# An antibody Fv against a YbjN domain-containing protein

The target is a YbjN domain-containing protein from Pedobacter sp. BS3.

Target sequence (residues cited without a prefix): MFLFGIAGTNGSFQCFADLNEDESQFIFSSICGANTPAEKKRKMLELLNAINYKLFFGNFEMNWEDGEIRFRTSISYKNLNININFIEELIMTNIITMDKSLPSIMERMFGDISIEKAIEHATKEE

Starting Fv (heavy chain H:, light chain L:, each numbered sequentially): VH: DVQLQESGPSLVKPSQTLSLTCSVTGDFLSSLIVSWIRKFPGNRLEYMGFVIVKRLNQYNPSLKSRISITRDTSKNQYYLDLNSVTTEDTATYYCANGDLAYWGQGTLVTVSA VL: DIVLTQSPATLSVTPGNSVSLSCRASQSVGYILHWYQQKSHESPRLLIKYASSSMSGIPSRFSGSGSGTDFTLSINSVETEDFGMYFCQQDGGFPYTFGGGTKLEIK

Computed backbone of the complex, before any changes:
């Protein structure tokens, strides 16, 4: 298990990497630096679901109890040799997606951005 | 387990580029991220930056645009380039894995005329 | 940058006695604070990870505690091989930073 902070283009966040060799599993999660306030949780779920629907890899998730937002990519490689390039893509996609989505997440969390504009900002190619 | 070894010149002239190589052997997760750290005379440690995966880098802002850390995936080697060095860049340079559990033995680089 | 302040700068101790080394962060790093030992002419050795998790092969006399901004490395019954430099390091916020170190020396 490896937990570390990273400075993206759009903000700072923490990352979590876990390789469970006994279960042949690799999990990478990026963790948003701010938790969603209780009154914003449903609005945030709308944004996160809208982003998830357009993604090819990984998913945002929010802890309902404390509002923590994570982006998860994971793989089970049972009966296969682990491929470094494959794991690198899971990590790269994870970090890029969190960084790209941070402005929309923060504006949804602390501002009054409409869902339509928040989705546009979060899914816009840069 | 991972083993790291630094290599490169021990003496560099001011205004030149310091170039070091880190050769890595070991398990996949421990070598996924490679970091560079330097220790100045007087025992001050500075984290310089890392490279993760293909071209995702993080550099200490104190090194601004002078630093480049790159990876050659075919050789499992990682490179540090520090441009426009001064005598203040004299230090022992280490490479380490991402969680800094495994370190190379370090290489002293002296910057002098 | 998150500044890590270690105190004392030098700690003189008779073998067999116990000591505590302090590391204070200028802002919260949660639990993402690590402790290293560095002896003369050696690379740093990771002792404690994430404030309190001992690395494999580290003697049980070493323990870590704390969270947020205040952290402690404790050495119960110091042995002669324990003398050297001790550094704290955070990688909860970038850039990652090290403390200035505490020198543990024989009294």
């Amino acid at each position: 298990m490896f937990l570390f902070g990273i400075a993206g283009t759009n903000g700072s966040f923490q990352c979590f990497a876990d390789l469970n060799e006994d279960e042949s599993q690799f999990i990478f999660s990026s963790i948003c630096g701010a938790n969603t306030p209780a009154e914003k949780k449903r609005k945030m779920l709308e944004l996160l679901n809208a982003i998830n629907y357009k993604l090819f890899f990984g998913n945002f998730e929010m802890n309902w109890e404390d509002g923590e937002i994570r982006f998860r990519t994971s793989i089970s490689y049972k009966n296969l040799n682990i491929n470094i390039n494959f794991i690198e893509e899971l990590i790269m996609t994870n970090i890029i997606t969190m960084d790209k989505s941070l402005p929309s997440i923060m504006e949804r969390m602390f501002g009054d951005i409409s869902i339509e504009k928040a989705i546009e900002h979060a899914t816009k190619e840069e | 387990d991972v083993q790291l070894q630094e290599s490169g010149p021990s003496l560099v002239k001011p205004s030149q580029t310091l170039s070091l190589t880190c050769s890595v052997t070991g398990d996949f997760l421990s070598s996924l991220i490679v970091s560079w750290i330097r220790k100045f005379p007087g025992n001050r440690l500075e984290y310089m930056g890392f490279v993760i995966v293909k071209r995702l880098n993080q550099y200490n802002p104190s090194l601004k645009s002078r630093i480049s850390i790159t990876r050659d995936t075919s050789k499992n080697q990682y490179y540090l380039d520090l441009n426009s060095v001064t005598t203040e860049d004299t230090a022992t340079y280490y490479c380490a894995n991402g969680d800094l559990a495994y370190w190379g033995q370090g290489t002293l680089v002296t910057v002098s005329a | 940058d998150i500044v890590l302040t270690q105190s004392p700068a030098t700690l003189s101790v008779t073998p067999g006695n116990s000591v505590s080394l302090s590391c204070r962060a200028s802002q919260s790093v949660g639990y993402i604070l690590h402790w290293y030992q560095q002896k003369s002419h050696e690379s740093p050795r990771l002792l404690i990870k994430y404030a309190s998790s001992s690395m494999s092969g580290i003697p049980s006399r070493f323990s870590g505690s704390g969270s947020g901004t205040d952290f402690t490395l404790s050495i119960n019954s110091v042995e002669t091989e324990d003398f050297g430099m001790y550094f704290c390091q955070q990688d909860g916020g970038f850039p990652y930073t090290f403390g200035g170190g505490t020198k543990l020396e024989i009294k």

All structures and binding effects described here are computed; none has been measured.

## Step 1: H:D99G + L:G93Y

H:D99, in CDR-H3, rests against F2, while L:G93, in CDR-L3, has no regular partner. When introduced together, the changes improve predicted binding, and both are kept. H:G99 only grazes F2, and L:Y93 brushes G5 and Q14. Removing a charge from beside an aromatic ring may help, though neither change is tested alone.

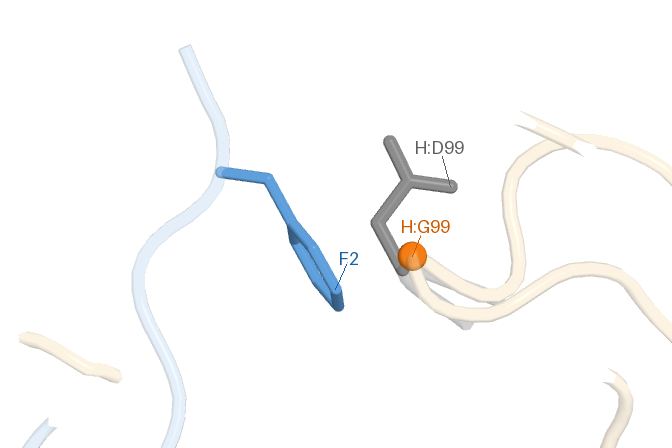
H:D99G near F2, with the old side chain gray, the new one orange and target residues blue. Only one of the repeated predictions is pictured each time, with dashes for its possible hydrogen bonds; only those that persist from model to model count as bonds in the text.

## Step 2: H:F50E + H:I52M + L:Y31M

In CDR-H2, H:F50 touches I6, and H:I52 touches F4 and I91; L:Y31, in CDR-L1, meets L3. As a result of these changes, predicted affinity falls sharply, and they are dropped. The binder can no longer be placed reliably. Burying a glutamate against hydrophobic I6 is a plausible cause, but the other changes may contribute.

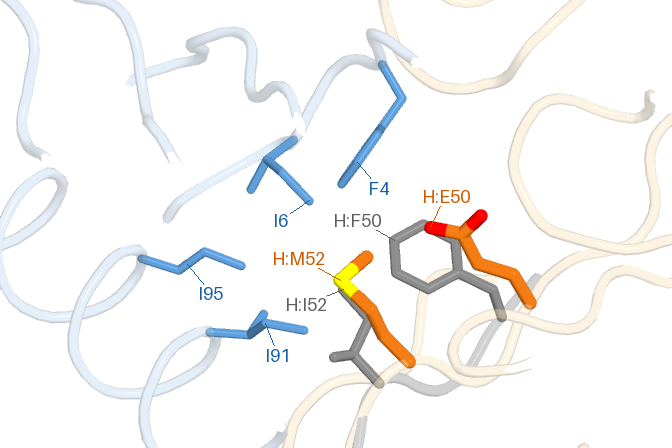
H:I52M and H:F50E with F4, I6, I91 and I95.

## Step 3: H:I33L + H:L56F

H:I33, in CDR-H1, lies against F2 and F4, and H:L56, in CDR-H2, against M92 and I95. With these substitutions, affinity is expected to increase, and both carry forward. H:L33 keeps the same partners, while H:F56 adds I6, although H:R55 leaves M92. The larger ring may better span the hydrophobic surface between strand and helix.

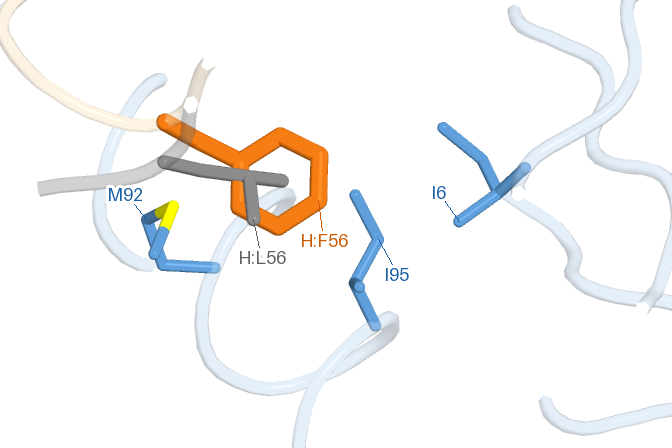
H:L56F with I6, M92 and I95.

## Step 4: H:K54Y + L:F94G

H:K54, in CDR-H2, leans on E88, and L:F94, in CDR-L3, skims G5 and A7. In a word, the prediction is worse, and the running best stands. H:Y54 still meets E88 and adds a backbone hydrogen bond to it, but L:G94 loses touch and H:F28 leaves I82. Losing a positive charge near E88 may outweigh the new bond.

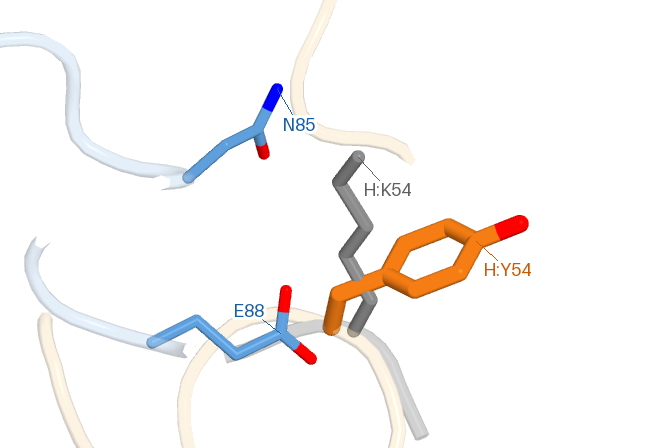
H:K54Y with N85 and E88.

## Step 5: L:G92L

L:G92, in CDR-L3, lies lightly against F4, G5 and Q14. The leucine variant is predicted to bind far worse and is discarded. It touches Q14 and makes a backbone hydrogen bond to it, so the contacts do not explain the loss. The loop may need glycine's small size or backbone freedom.

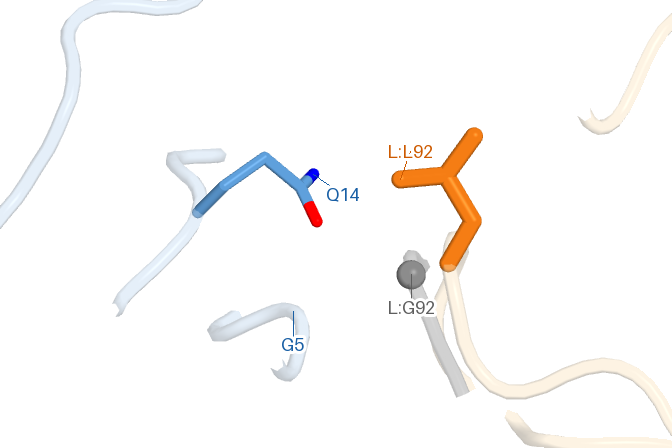
L:G92L with G5 and Q14.

## Step 6: H:I52V + L:Y31F

H:I52 bridges F4 and I91, and L:Y31 touches L3. With both changes in place, the modelled binder engages the target less well than the running best, which stays. L:F31 retains L3, but H:V52 reaches only I91, and H:F28 loses I82. Valine may be too short for this gap, a cost that a new H:R55 salt bridge to E89 apparently cannot repay.

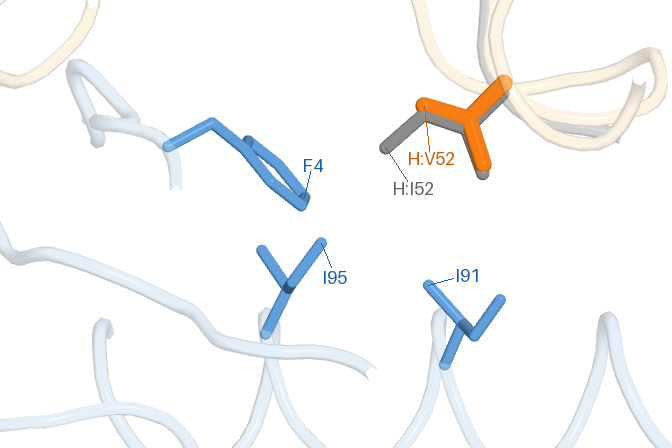
H:I52V with F4, I91 and I95.

## Step 7: H:L29Y

H:L29, in CDR-H1, contacts L19 and I87. When introduced into this binder, tyrosine has little effect on predicted binding and is not adopted. It keeps L19 and exchanges I87 for F26, apparently an even trade of hydrophobic partners.

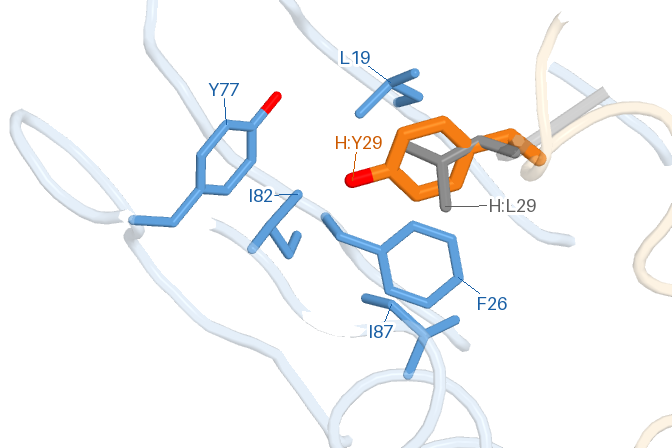
H:L29Y among L19, F26, Y77, I82 and I87.

## Step 8: L:D91N

L:D91, in CDR-L3, shares a backbone-to-backbone hydrogen bond with G5. As a result of the change, computed affinity increases, and this design becomes the running best. L:N91 keeps that bond and adds one to the backbone of L3, while H:R55 gains contacts with E88 and E89. Unlike a carboxylate, the amide can donate a hydrogen bond, which probably suits the exposed strand backbone.

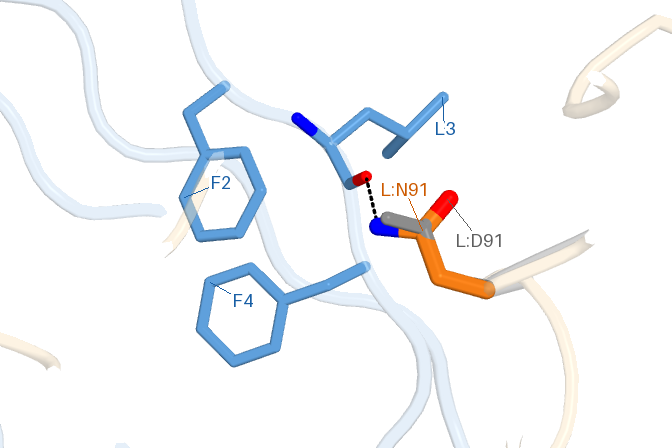
L:D91N with F2, L3 and F4.

## Step 9: L:I32L + L:N91E

L:I32, in CDR-L1, touches L3 and Q14, and L:N91 bonds to the backbones of L3 and G5. With this pair, affinity is expected to decrease, so neither is kept. L:L32 holds the same partners. L:E91 retains the G5 bond but loses the one to L3 and sets its charge against F2 and F4, making it the likelier cause.

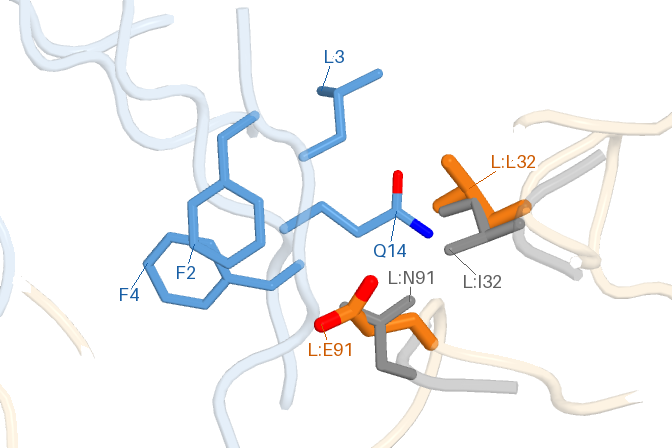
L:N91E and L:I32L with F2, L3, F4 and Q14.

## Step 10: L:Y31R + L:N91R

Both original residues meet L3, L:Y31 by packing and L:N91 by a hydrogen bond. The predicted verdict is worse, and the pair is set aside. Both links to L3 disappear, though the G5 bond survives. Arginine can donate hydrogen bonds but is probably too long to replace asparagine here.

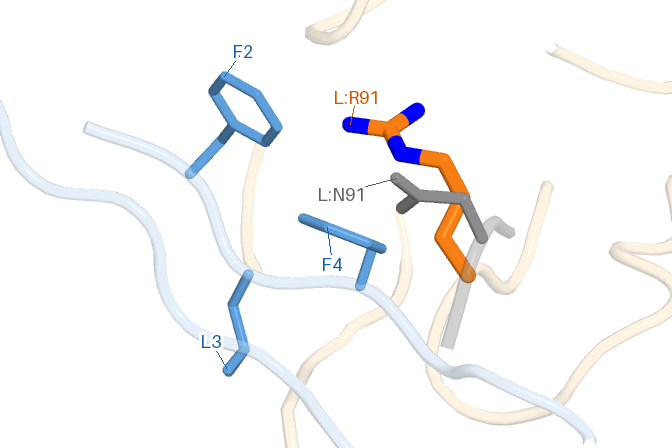
L:N91R with F2, L3 and F4.

## Step 11: H:V53I + L:F94S

H:V53, in CDR-H2, sits against I84 and E88, and L:F94 brushes G5 and A7. This variant is predicted to bind about the same, leaving the running best unchanged. H:I53 and H:F28 both pick up I87, but H:L32 loses I84 and L:G92 its bond to Q14, while L:S94 just grazes A7. The gains and losses may cancel.

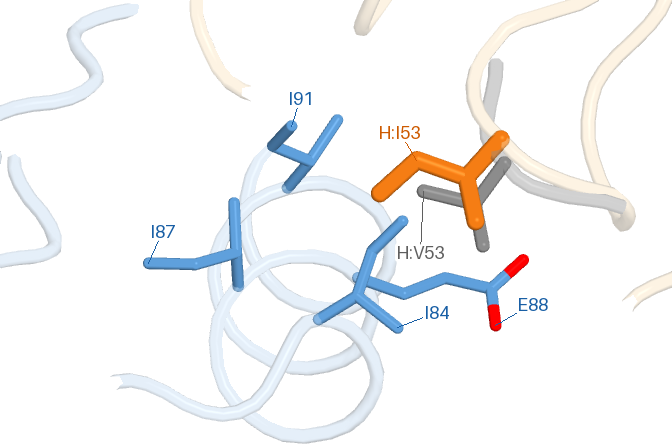
H:V53I with I84, I87, E88 and I91.

## Step 12: H:K54N + H:R55N + L:G92S

H:K54 and H:R55 make backbone hydrogen bonds to E88, as L:G92 does to Q14. H:R55 also touches M92 and forms salt bridges with E88 and E89. With the changes in place, predicted engagement is weaker than for the running best, and they are dropped. H:N54 hardly reaches E88 and H:N55 disengages; L:S92 bonds to Q14, but L:N91 loses L3. Removing positive charges from this acidic patch probably hurts, even though framework H:R71 now pairs with E88.

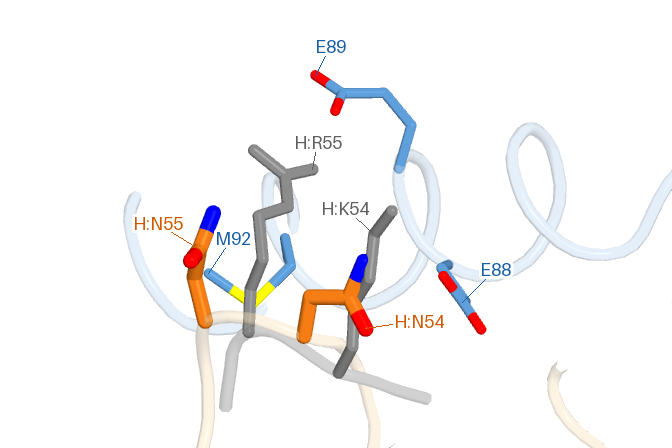
H:R55N and H:K54N with E88, E89 and M92.

## Step 13: H:F28I + L:G92T + L:Y96H

H:F28, in CDR-H1, covers I82 and I84. In CDR-L3, L:G92 bonds to Q14 and L:Y96 to the backbone of G5. When introduced together, the changes impair predicted binding and are not retained. Both hydrogen bonds persist, but H:I28 falls out of contact. The missing ring may be responsible, as may the loss of glycine at L:92.

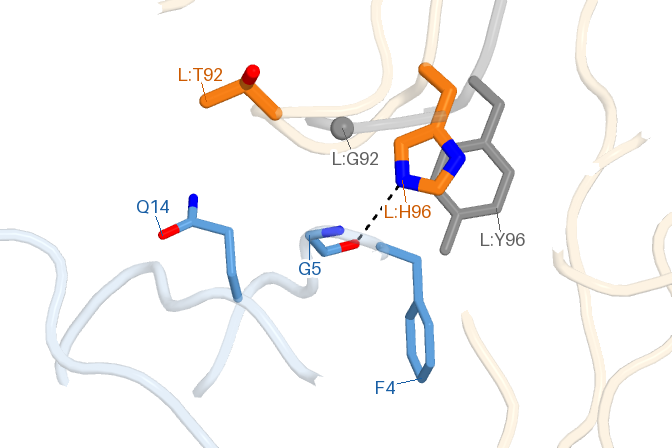
L:Y96H and L:G92T with F4, G5 and Q14.

## Step 14: H:V34N + H:I52L + H:N57T

H:I52 contacts F4 and I91, while H:V34 in CDR-H1 and H:N57 in CDR-H2 have no regular target partners. As a result of these changes, predicted affinity rises, and all are kept. H:L52 holds both partners, and the other new residues remain off the target. Elsewhere, H:F28 gains I87 and H:L29 gains F2 and A17, while H:L32 leaves I84 and I87 and H:D27 escapes the like charge of E21. CDR-H1 seems to settle more favorably, but no single change can be credited.

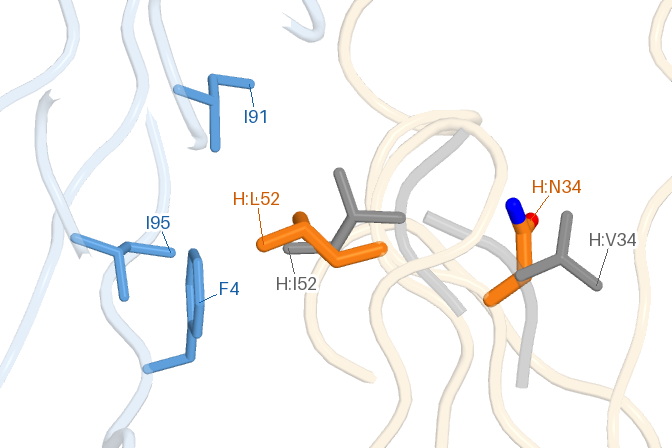
H:I52L and H:V34N with F4, I91 and I95.

## Step 15: H:K54S + L:Y93V

H:K54 now touches I84 and E88 and hydrogen-bonds to N85; L:Y93 skims G5 and Q14. With these substitutions, affinity is expected to decrease, and the running best remains. H:S54 lies against E88, I91 and M92, and L:V93 loses contact. H:L29 gives up A17 and D18, and H:L52 gives up I91, suggesting that the binder shifts, perhaps for want of the lysine anchor.

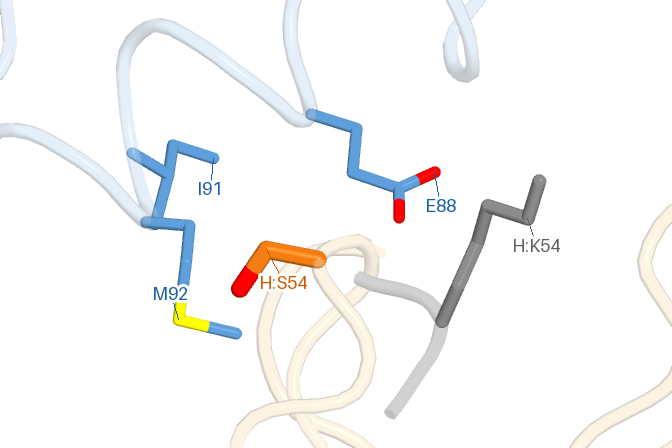
H:K54S with E88, I91 and M92, the old binder superimposed on the new pose.

## Step 16: H:F28N + L:G92V + L:Y96F

H:F28 covers I82, I84 and I87, L:G92 brushes G5 and Q14, and L:Y96 rests on G5 and bonds to its backbone. The prediction is far worse, and the changes are discarded. H:N28 disengages, L:F96 lacks the hydroxyl for the G5 bond, and H:L29 loses F2, A17 and D18. L:V92 makes a backbone bond to Q14, but weakening both the hydrophobic and polar anchors probably outweighs it.

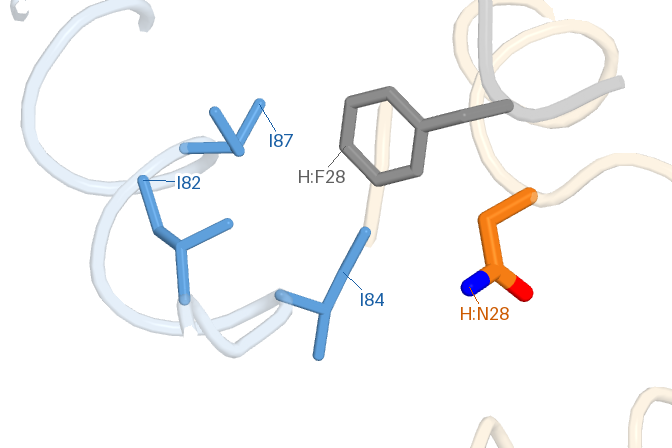
H:F28N with I82, I84 and I87.

## Step 17: L:F94W

L:F94 makes only glancing contact with G5 and A7. The tryptophan variant is predicted to bind much the same and is not adopted. Its ring settles against A7, but H:F50 loses I6 and L:N91 its bond to L3, which may offset the gain.

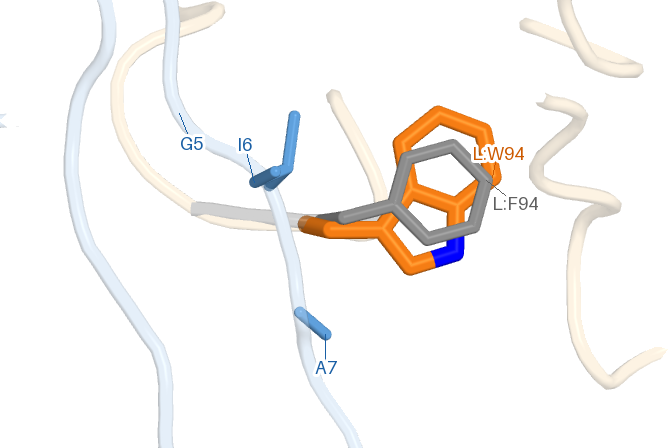
L:F94W with G5, I6 and A7.

## What the target favors

The best design comes from step 14 and is predicted to bind far better than the start, with a confidently modelled interface. It carries H:I33L + H:V34N + H:I52L + H:L56F + H:N57T + H:D99G + L:D91N + L:G93Y.

Final sequence: VH: DVQLQESGPSLVKPSQTLSLTCSVTGDFLSSLLNSWIRKFPGNRLEYMGFVLVKRFTQYNPSLKSRISITRDTSKNQYYLDLNSVTTEDTATYYCANGGLAYWGQGTLVTVSA VL: DIVLTQSPATLSVTPGNSVSLSCRASQSVGYILHWYQQKSHESPRLLIKYASSSMSGIPSRFSGSGSGTDFTLSINSVETEDFGMYFCQQNGYFPYTFGGGTKLEIK

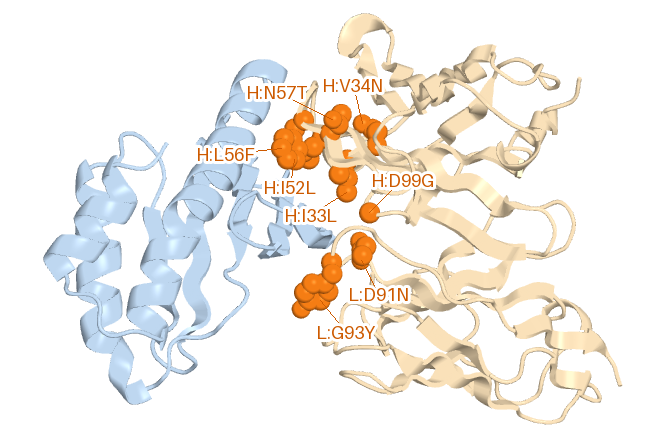
The final complex, target pale blue and binder pale orange, with side chains that differ from the start as orange spheres.

The predictions favor hydrophobic heavy-chain side chains over the target's strands and helix: phenylalanine at H:28 against I82, I84 and I87; leucines at H:29 and H:33 around F2; leucine at H:52 between F4 and I91; and phenylalanines at H:50 and H:56 on I6. Near E88 they favor positive residues at H:54 and H:55. Along the backbone of L3 and G5 they favor well-fitted hydrogen-bonding groups, supplied by L:Y50, L:N91 and L:Y96.

They disfavor charge at L:91, and every design replacing L:G92, L:Y31, H:F28 or H:K54 fares worse, though only the L:G92 effect is isolated. Acidic groups on the hydrophobic surface and a shorter side chain at H:52 also look unfavorable. H:29, H:53 and L:94 tolerate some variation, and extra contacts alone do not ensure better predicted binding.